# Side-chain changes in a nanobody against a GNAT family acetyltransferase

The binder covered a strand on a GNAT family acetyltransferase from Bacillota, together with neighbouring loops and helical residues. This surface was rich in lysines and acidic side chains, and the strand offered exposed backbone for hydrogen bonding.

Target sequence: MIESAKISLNFVKKEPFTGSYKGMRYRLHKGEDEIVTTVWPEPFCYEKTADELKTVKKFELTPEGKEEAVKWLNEEYESHFVRKL

Starting nanobody (VHH, 125 residues): QVQLVESGGGLVQAGGSLRLSCAASGSSVSLAAMGWYRQAPGKQRELVAAISYKGNTKYADSVKGRFTISRGNAKNTVYLQMNSLSVEDTAVYYCAASEVYYPRLVDYEAGYNYWGQGTQVTVSS

Structure prediction before any mutation:
């Protein structure tokens, strides 16, 4: 699972944070006073991935909002990126 | 819980204009997707217009060039400017929104999880 403790809110406030988890790519960046959280499938980076592959949710720019963003990343992974038989 | 309230509906003569407004409350962040649907009597509810968090718009073919969706300056407010109205535009108009933007679902009701109660638009000849 994606671990909240490894993602710094202070970093996200300054620069986009990107990562990958088992075929799901993700990005957190600061919007207008909010965390904009994006997921998409590998293999391309954010800039090369078509917008129709990007799922987006926004969260408060607070420690609690970061916790909710990471929770949502793990929910999106389980719902849409785990291979289903 | 997010609540959507529409306003601006009413009676208008064919060829006229109306501007619908929708305000969302109960969200501390901007909603990722907002849009307008309509339902005429005896018909299925259909997409009229949608707008993404980035401002990208989509319109039903039947309203292109006549209707314009826009976001307002106030957080989580959306408008629908309706010009050159005809009797075929008579319907209940619903505001719709979602916290998650699934771009491939923008055409479908399943892409929206909050709905207003609707506002009646009646176009007389």
């Amino acid at each position: 699972m994606i671990e909240s403790a490894k993602i710094s809110l202070n970093f996200v406030k300054k620069e986009p944070f990107t990562g990958s988890y088992k075929g799901m790519r993700y990005r957190l960046h600061k919007g207008e006073d909010e965390i904009v959280t994006t997921v998409w499938p590998e293999p391309f980076c954010y800039e090369k991935t078509a917008d129709e592959l990007k799922t987006v949710k926004k969260f408060e720019l607070t420690p609690e909002g970061k916790e909710e963003a990471v929770k949502w990343l793990n929910e999106e992974y389980e719902s849409h990126f785990v291979r289903k038989l | 819980q997010v609540q959507l309230v529409e306003s601006g509906g009413g009676l208008v003569q064919a060829g006229g204009s109306l501007r619908l407004s929708c305000a969302a409350s109960g969200s501390s962040v901007s909603l990722a997707a907002m849009g307008w649907y309509r339902q005429a009597p005896g018909k299925q509810r259909e997409l009229v217009a949608a707008i993404s968090y980035k401002g990208n718009t989509k319109y039903a073919d039947s309203v292109k060039g006549r209707f314009t969706i826009s976001r307002g300056n106030a957080k989580n407010t959306v408008y629908l400017q309706m010009n050159s109205l005809s009797v075929e535009d008579t319907a209940v108009y619903y505001c719709a929104a979602s916290e998650v933007y699934y771009p491939r679902l923008v055409d479908y009701e399943a892409g929206y999880n909050y709905w207003g109660q609707g506002t009646q638009v009646t176009v007389s000849s």

All structures and outcomes here were model predictions, so experiments might show something different. Residues are numbered sequentially along each chain, without an antibody scheme, and CDR1 to CDR3 are the binder's recognition loops.

## Trial 1: p.Ser30Gln and p.Tyr102Thr

In the starting binder, CDR1 Ser30 hydrogen-bonded to target Glu34 and Lys58, while CDR3 Tyr102 rested against target Thr55. The predicted verdict on the pair was a large loss. The variant could not be placed reliably on the target, and neither change could be blamed separately. Both were dropped.

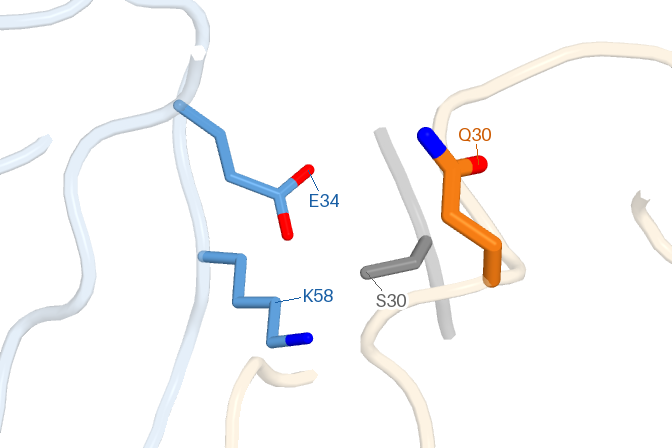
The p.Ser30Gln change, overlaid on the earlier pose, with the old side chain gray, the new one orange, and target Glu34 and Lys58 blue. In every panel, a dashed line is a polar contact in that particular model; a bond that most other predictions lack is treated as absent in the text.

## Trial 2: p.Leu105Arg

Leu105 in CDR3 had no consistent contact with the target. Arginine seemed to enhance predicted affinity and was carried forward. It only grazed target His80, too little to explain the gain, although a charged residue may have suited this peripheral position better than a hydrophobic one.

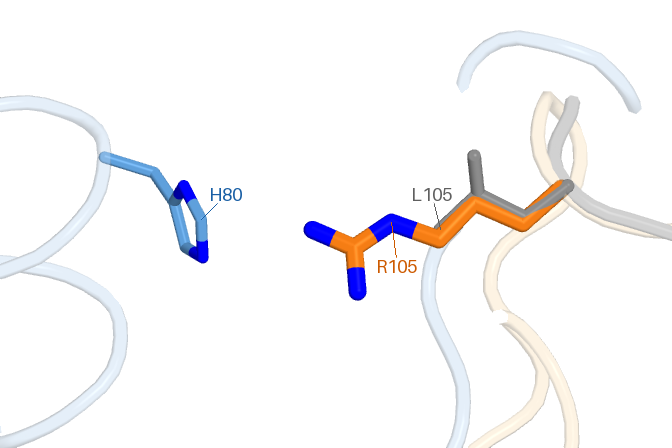
The p.Leu105Arg change beside target His80.

## Trial 3: p.Ala32Pro and p.Val100Thr

CDR1 Ala32 brushed target Val56, and CDR3 Val100 lay against target Lys57 and Trp72. Against the target, the doubly changed form was predicted to perform better than the best design so far, and both changes were kept.

Pro32 still only brushed Val56, while Thr100 retained Trp72 but left Lys57. Proline may have stiffened CDR1, or threonine's hydroxyl may have suited the polar surroundings; the trial did not separate them.

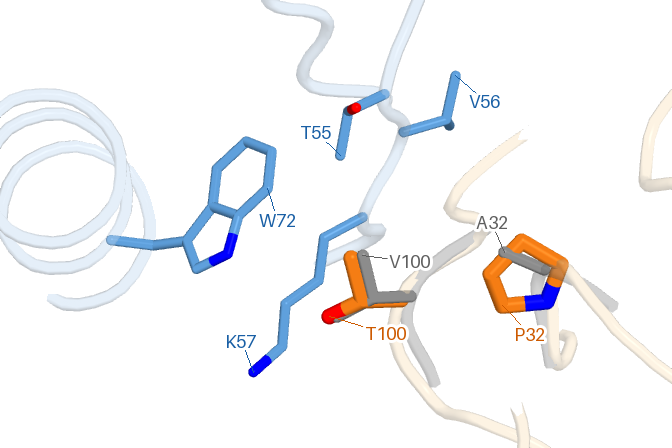
The p.Val100Thr and p.Ala32Pro changes with target Thr55, Val56, Lys57 and Trp72.

## Trial 4: p.Val29Ser

CDR1 Val29 nestled among target Glu34, Lys58, Phe59 and Glu60. With serine there, modelled binding worsened sharply, and valine stayed. No dependable arrangement of the complex emerged. Smaller and polar, serine probably could not replace valine's contact with the phenylalanine and the carbon portions of the charged residues.

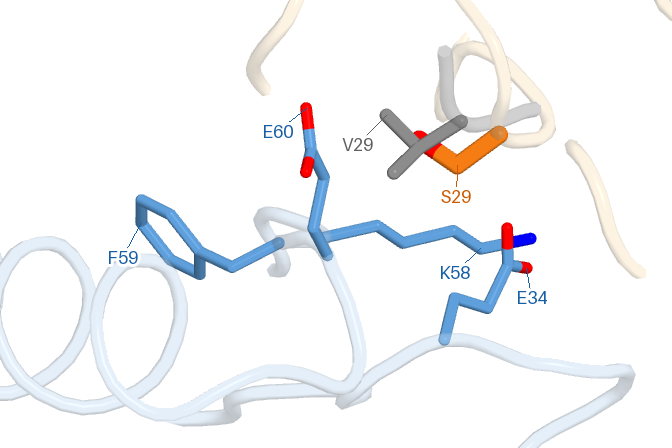
The p.Val29Ser variant superimposed on the earlier pose, with target Glu34, Lys58, Phe59 and Glu60.

## Trial 5: p.Pro103Glu

CDR3 Pro103 sat against the target stretch from Glu52 to Thr55. The binder carrying glutamate fell far short of the best design so far in computed binding and was discarded. Its position on the target was uncertain. Losing the proline ring may have loosened CDR3, and a negative charge near target Asp51 and Glu52 may have added repulsion.

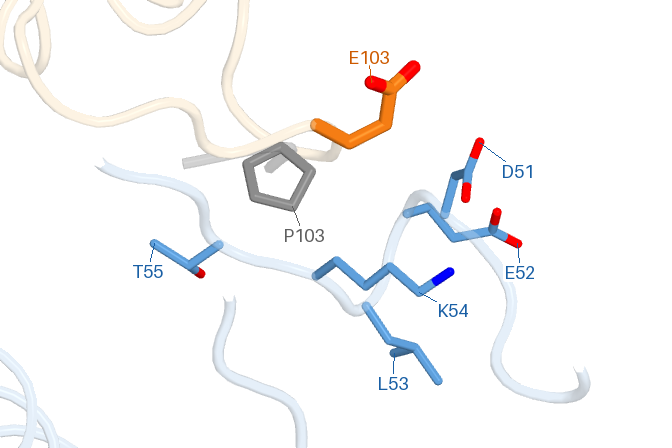
The p.Pro103Glu change with target residues Asp51 through Thr55.

## Trial 6: p.Glu99Ile

CDR3 Glu99 made only glancing contact with target Val56, Lys57 and Lys58. The computed verdict on isoleucine was a loss, so glutamate remained. Ile99 leaned against Lys57, but that contact apparently did not compensate for removing a negative charge near the target's lysines.

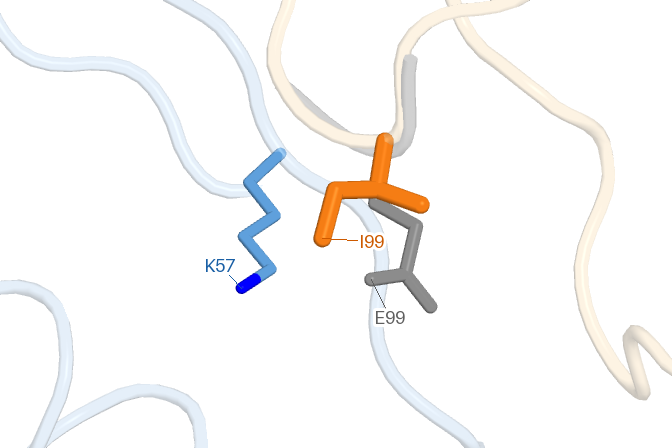
The p.Glu99Ile change beside target Lys57.

## Trial 7: p.Val29Phe and p.Tyr102Thr

Binder Val29 occupied the patch around target Phe59. Binder Tyr102 by now touched target Thr55, Glu76 and His80, with a hydrogen bond to Glu76. Together the changes seemed to diminish predicted affinity, and neither was kept.

Phe29 retained valine's partners, whereas Thr102 only hydrogen-bonded to Thr55. Among other shifts, binder Ser30 lost its bonds to target Glu34 and gained a backbone bond to target Lys58. The bulky phenylalanine may have nudged CDR1, but lost reach at position 102 could also have explained the result.

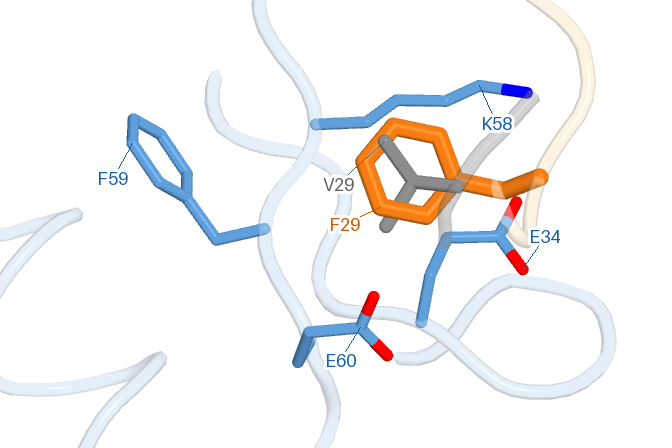
The p.Val29Phe change among target Glu34, Lys58, Phe59 and Glu60.

## Trial 8: p.Ser28Thr

CDR1 Ser28 touched target Glu60 and hydrogen-bonded to it. The threonine form was predicted to perform on a par with the best design so far and was not adopted. Both interactions survived, suggesting that the shared hydroxyl did the work and the extra methyl added little.

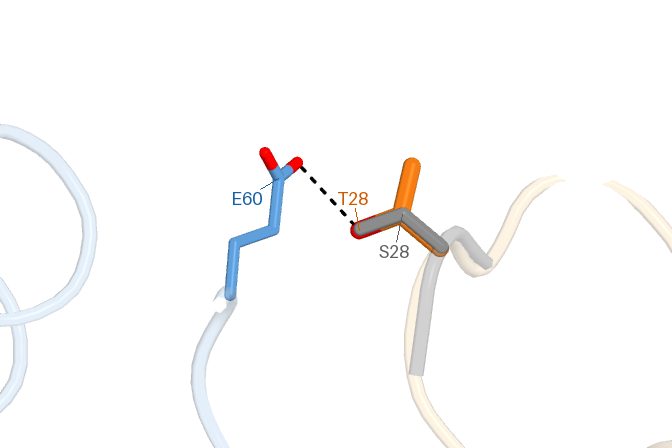
The p.Ser28Thr change beside target Glu60.

## Trial 9: p.Thr100Val and p.Tyr102Thr

In CDR3, Thr100 lay against target Trp72, while Tyr102 spanned target Thr55, Glu76 and His80. When both were replaced, modelled binding worsened, and the pair was set aside.

Val100 contacted target Lys57 instead of Trp72, Thr102 hydrogen-bonded to Thr55, and binder Pro103 lost target Lys54. Withdrawal from the helical face bearing Trp72, Glu76 and His80 was a plausible cause, though each change's share was unclear.

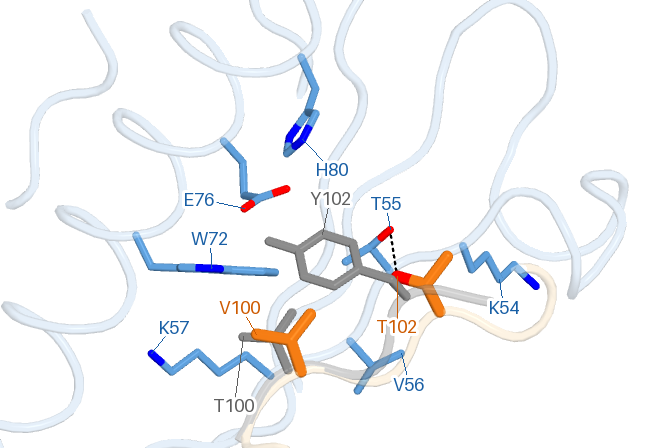
The p.Tyr102Thr and p.Thr100Val changes with target residues including Thr55, Lys57, Trp72, Glu76 and His80.

## Trial 10: p.Val29Ser and p.Tyr102Gly

These changes trimmed binder Val29, beside target Phe59, and removed the binder tyrosine side chain that reached target Glu76 and His80. The resulting nanobody greatly underperformed the best design so far in predicted binding and was dropped. It found no convincing placement. Serine alone had produced a large loss in trial 4, so any further cost of glycine could not be distinguished.

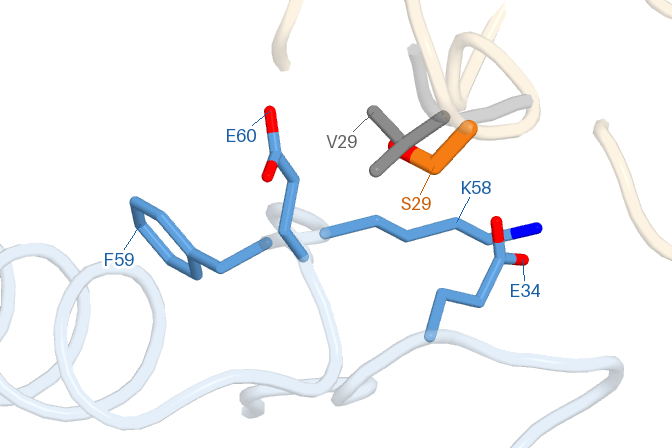
The p.Val29Ser change, with the variant overlaid on the earlier pose, near target Glu34, Lys58, Phe59 and Glu60.

## Trial 11: p.Tyr102Thr and p.Arg105Gly

Binder Tyr102 linked target Thr55 with Glu76 and His80, and binder Arg105 grazed that same histidine. The predicted verdict was a loss, leaving the best design so far unchanged.

Thr102 merely skimmed target Lys54 and Thr55, and Gly105 had no lasting contact. Binder Thr100 shifted from target Trp72 to Lys57. Binder Glu99 gained a salt bridge to Lys57, apparently too little to offset the lost helical contacts.

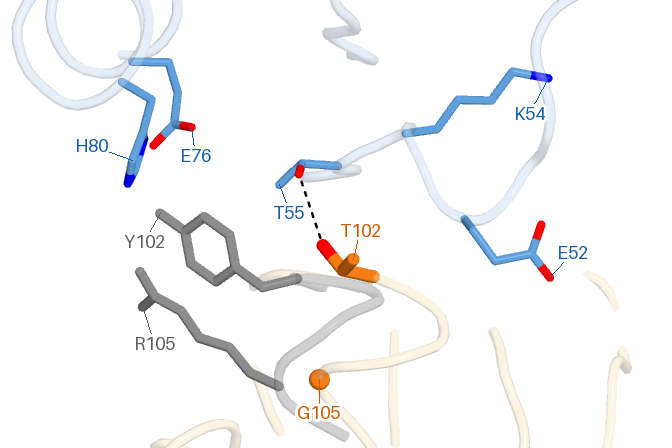
The p.Tyr102Thr and p.Arg105Gly changes with target Glu52, Lys54, Thr55, Glu76 and His80.

## Trial 12: p.Thr100Ile

CDR3 Thr100 rested on target Trp72. Isoleucine seemed to leave predicted affinity about intact, and threonine was retained. Ile100 met target Lys57 instead, while binder Tyr102 lost its close packing with target Glu76 and His80. Position 100 thus appeared to accept either polar or nonpolar branched side chains, with neither its hydroxyl nor its Trp72 contact essential.

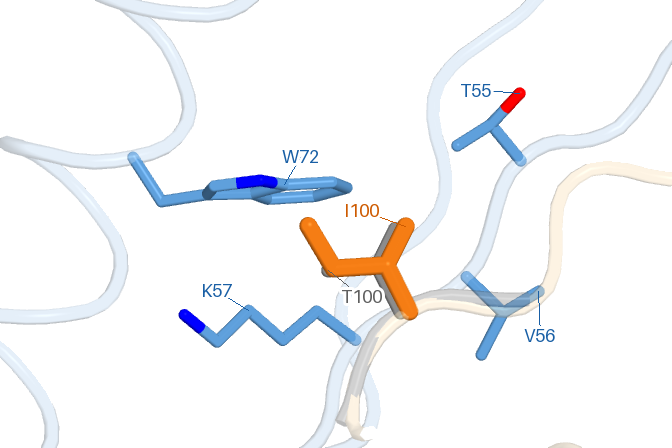
The p.Thr100Ile change with target Thr55, Val56, Lys57 and Trp72.

## Trial 13: p.Tyr102Thr

Binder Tyr102, touching target Thr55 and His80 and hydrogen-bonded to Glu76, was now changed alone. The threonine form was computed to perform far worse than the best design so far and was rejected.

Thr102 bonded to Thr55 but no longer reached the helical face. Binder Val29, Thr100 and Pro103 also lost target Glu34, Trp72 and Lys54, respectively, suggesting that tyrosine helped seat the wider interface. This change could have accounted for the losses in trials 1, 7, 9 and 11, although the contacts did not clearly explain why the latter three were milder.

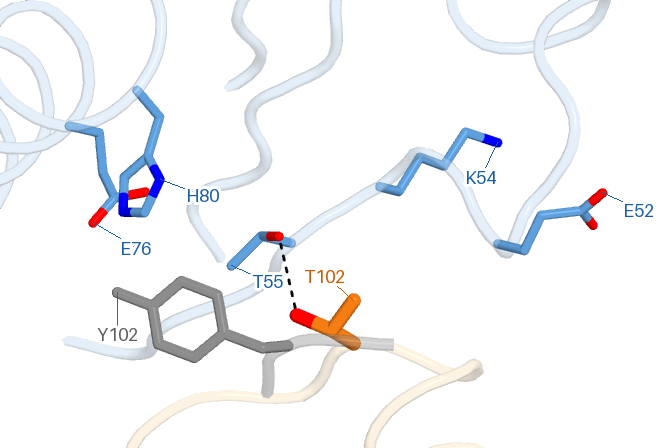
The p.Tyr102Thr change with target Glu52, Lys54, Thr55, Glu76 and His80.

## Trial 14: p.Ala33Leu

CDR1 Ala33 made no persistent target contact. With leucine in its place, modelled binding improved, and this became the best design so far.

Leu33 also stayed clear of the target, but binder Tyr53 gained contact with target Lys58, and binder Glu99 formed a salt bridge with target Lys57. Leucine may have supported the loops from within. Both contacts had also appeared in losing variants, so they were an incomplete explanation.

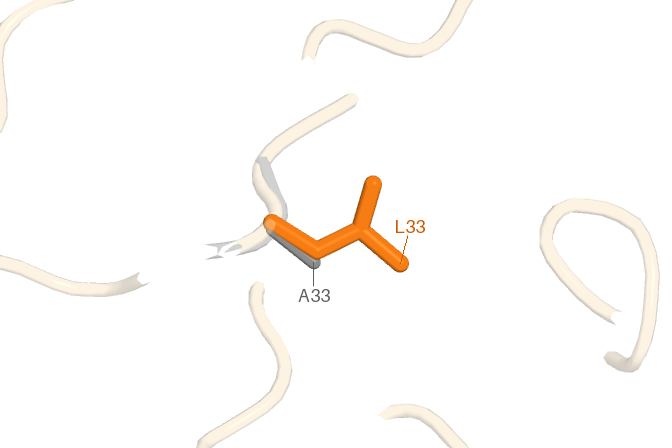
The p.Ala33Leu change, with no target residue near enough to draw.

## Trial 15: p.Tyr53Asp

CDR2 Tyr53 lay across target Val56 and Lys58. The binder carrying aspartate roughly matched the best design so far in predicted binding, and tyrosine stayed. Asp53 formed a salt bridge with Lys58, while binder Tyr101 settled against Val56. Charge pairing and a neighbour's packing plausibly made up for the missing ring.

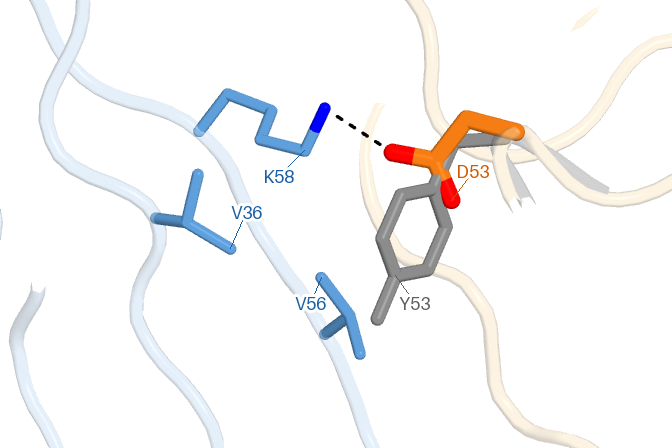
The p.Tyr53Asp change with target Val36, Val56 and Lys58.

## Trial 16: p.Tyr102Leu

Binder Tyr102 still contacted target Thr55, Glu76 and His80. The computed verdict on leucine was a loss, and it was not kept. Leu102 lay against target Leu53 and Lys54 instead, and binder Thr100 again left target Trp72. Hydrophobic bulk alone seemed insufficient: like threonine, leucine lacked a long aromatic side chain able to present a hydroxyl to Glu76.

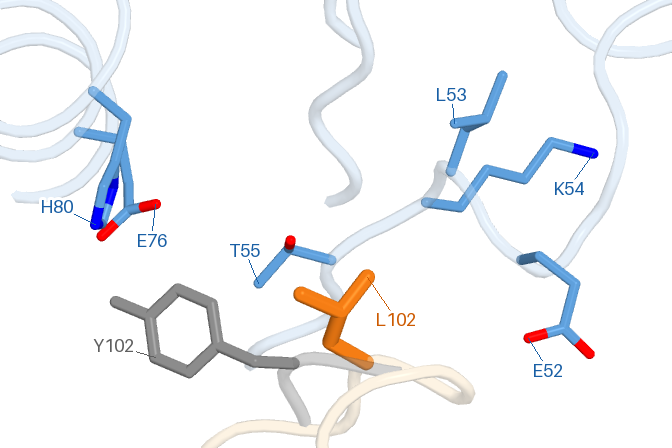
The p.Tyr102Leu change with target Glu52 through Thr55, Glu76 and His80.

## The final design and what the target favored

The best design overall carried p.Ala32Pro, p.Ala33Leu, p.Val100Thr and p.Leu105Arg. It was predicted to bind far better than the start, with a confidently modelled interface.

Final sequence: QVQLVESGGGLVQAGGSLRLSCAASGSSVSLPLMGWYRQAPGKQRELVAAISYKGNTKYADSVKGRFTISRGNAKNTVYLQMNSLSVEDTAVYYCAASETYYPRRVDYEAGYNYWGQGTQVTVSS

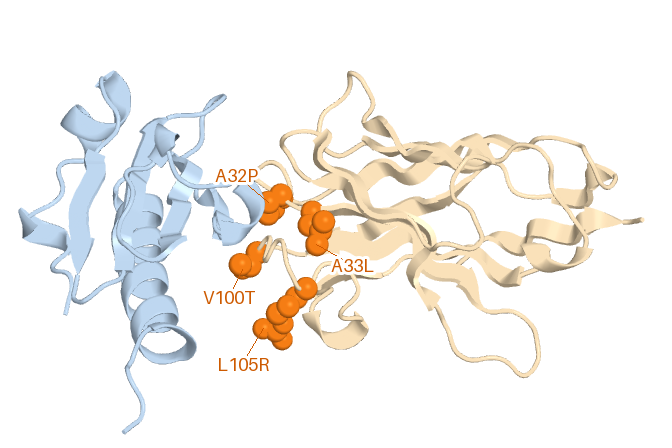
The whole final complex, with the target pale blue, the binder pale orange and side chains differing from the start as orange spheres.

The predictions favored a binder that held the target strand and reached the helical face beside it. The clearest preferences were a nonpolar valine at 29 against target Lys58 to Glu60, a tyrosine at 102 extending to target Glu76 and His80, and a rigid proline at 103 against target Glu52 and Lys54.

Polar contacts surrounded these anchors. Serine or threonine at binder position 28 suited target Glu60, and glutamate at 99 suited target Lys57. Binder Ser30 bonded to target Glu34 and Lys58, binder Lys54 paired with target Asp51, and binder Tyr101 bonded backbone to backbone with target Val56, though none of these three was changed alone.

Elsewhere the binder had more freedom, accepting tyrosine or aspartate at 53 and threonine or isoleucine at 100. Leu33 and Arg105 were favored despite little or no direct contact, and Pro32 was tested only alongside Thr100 when introduced. The predictions argued against serine at 29, isoleucine in place of the charge at 99, shorter nonaromatic residues at 102, and glutamate at 103.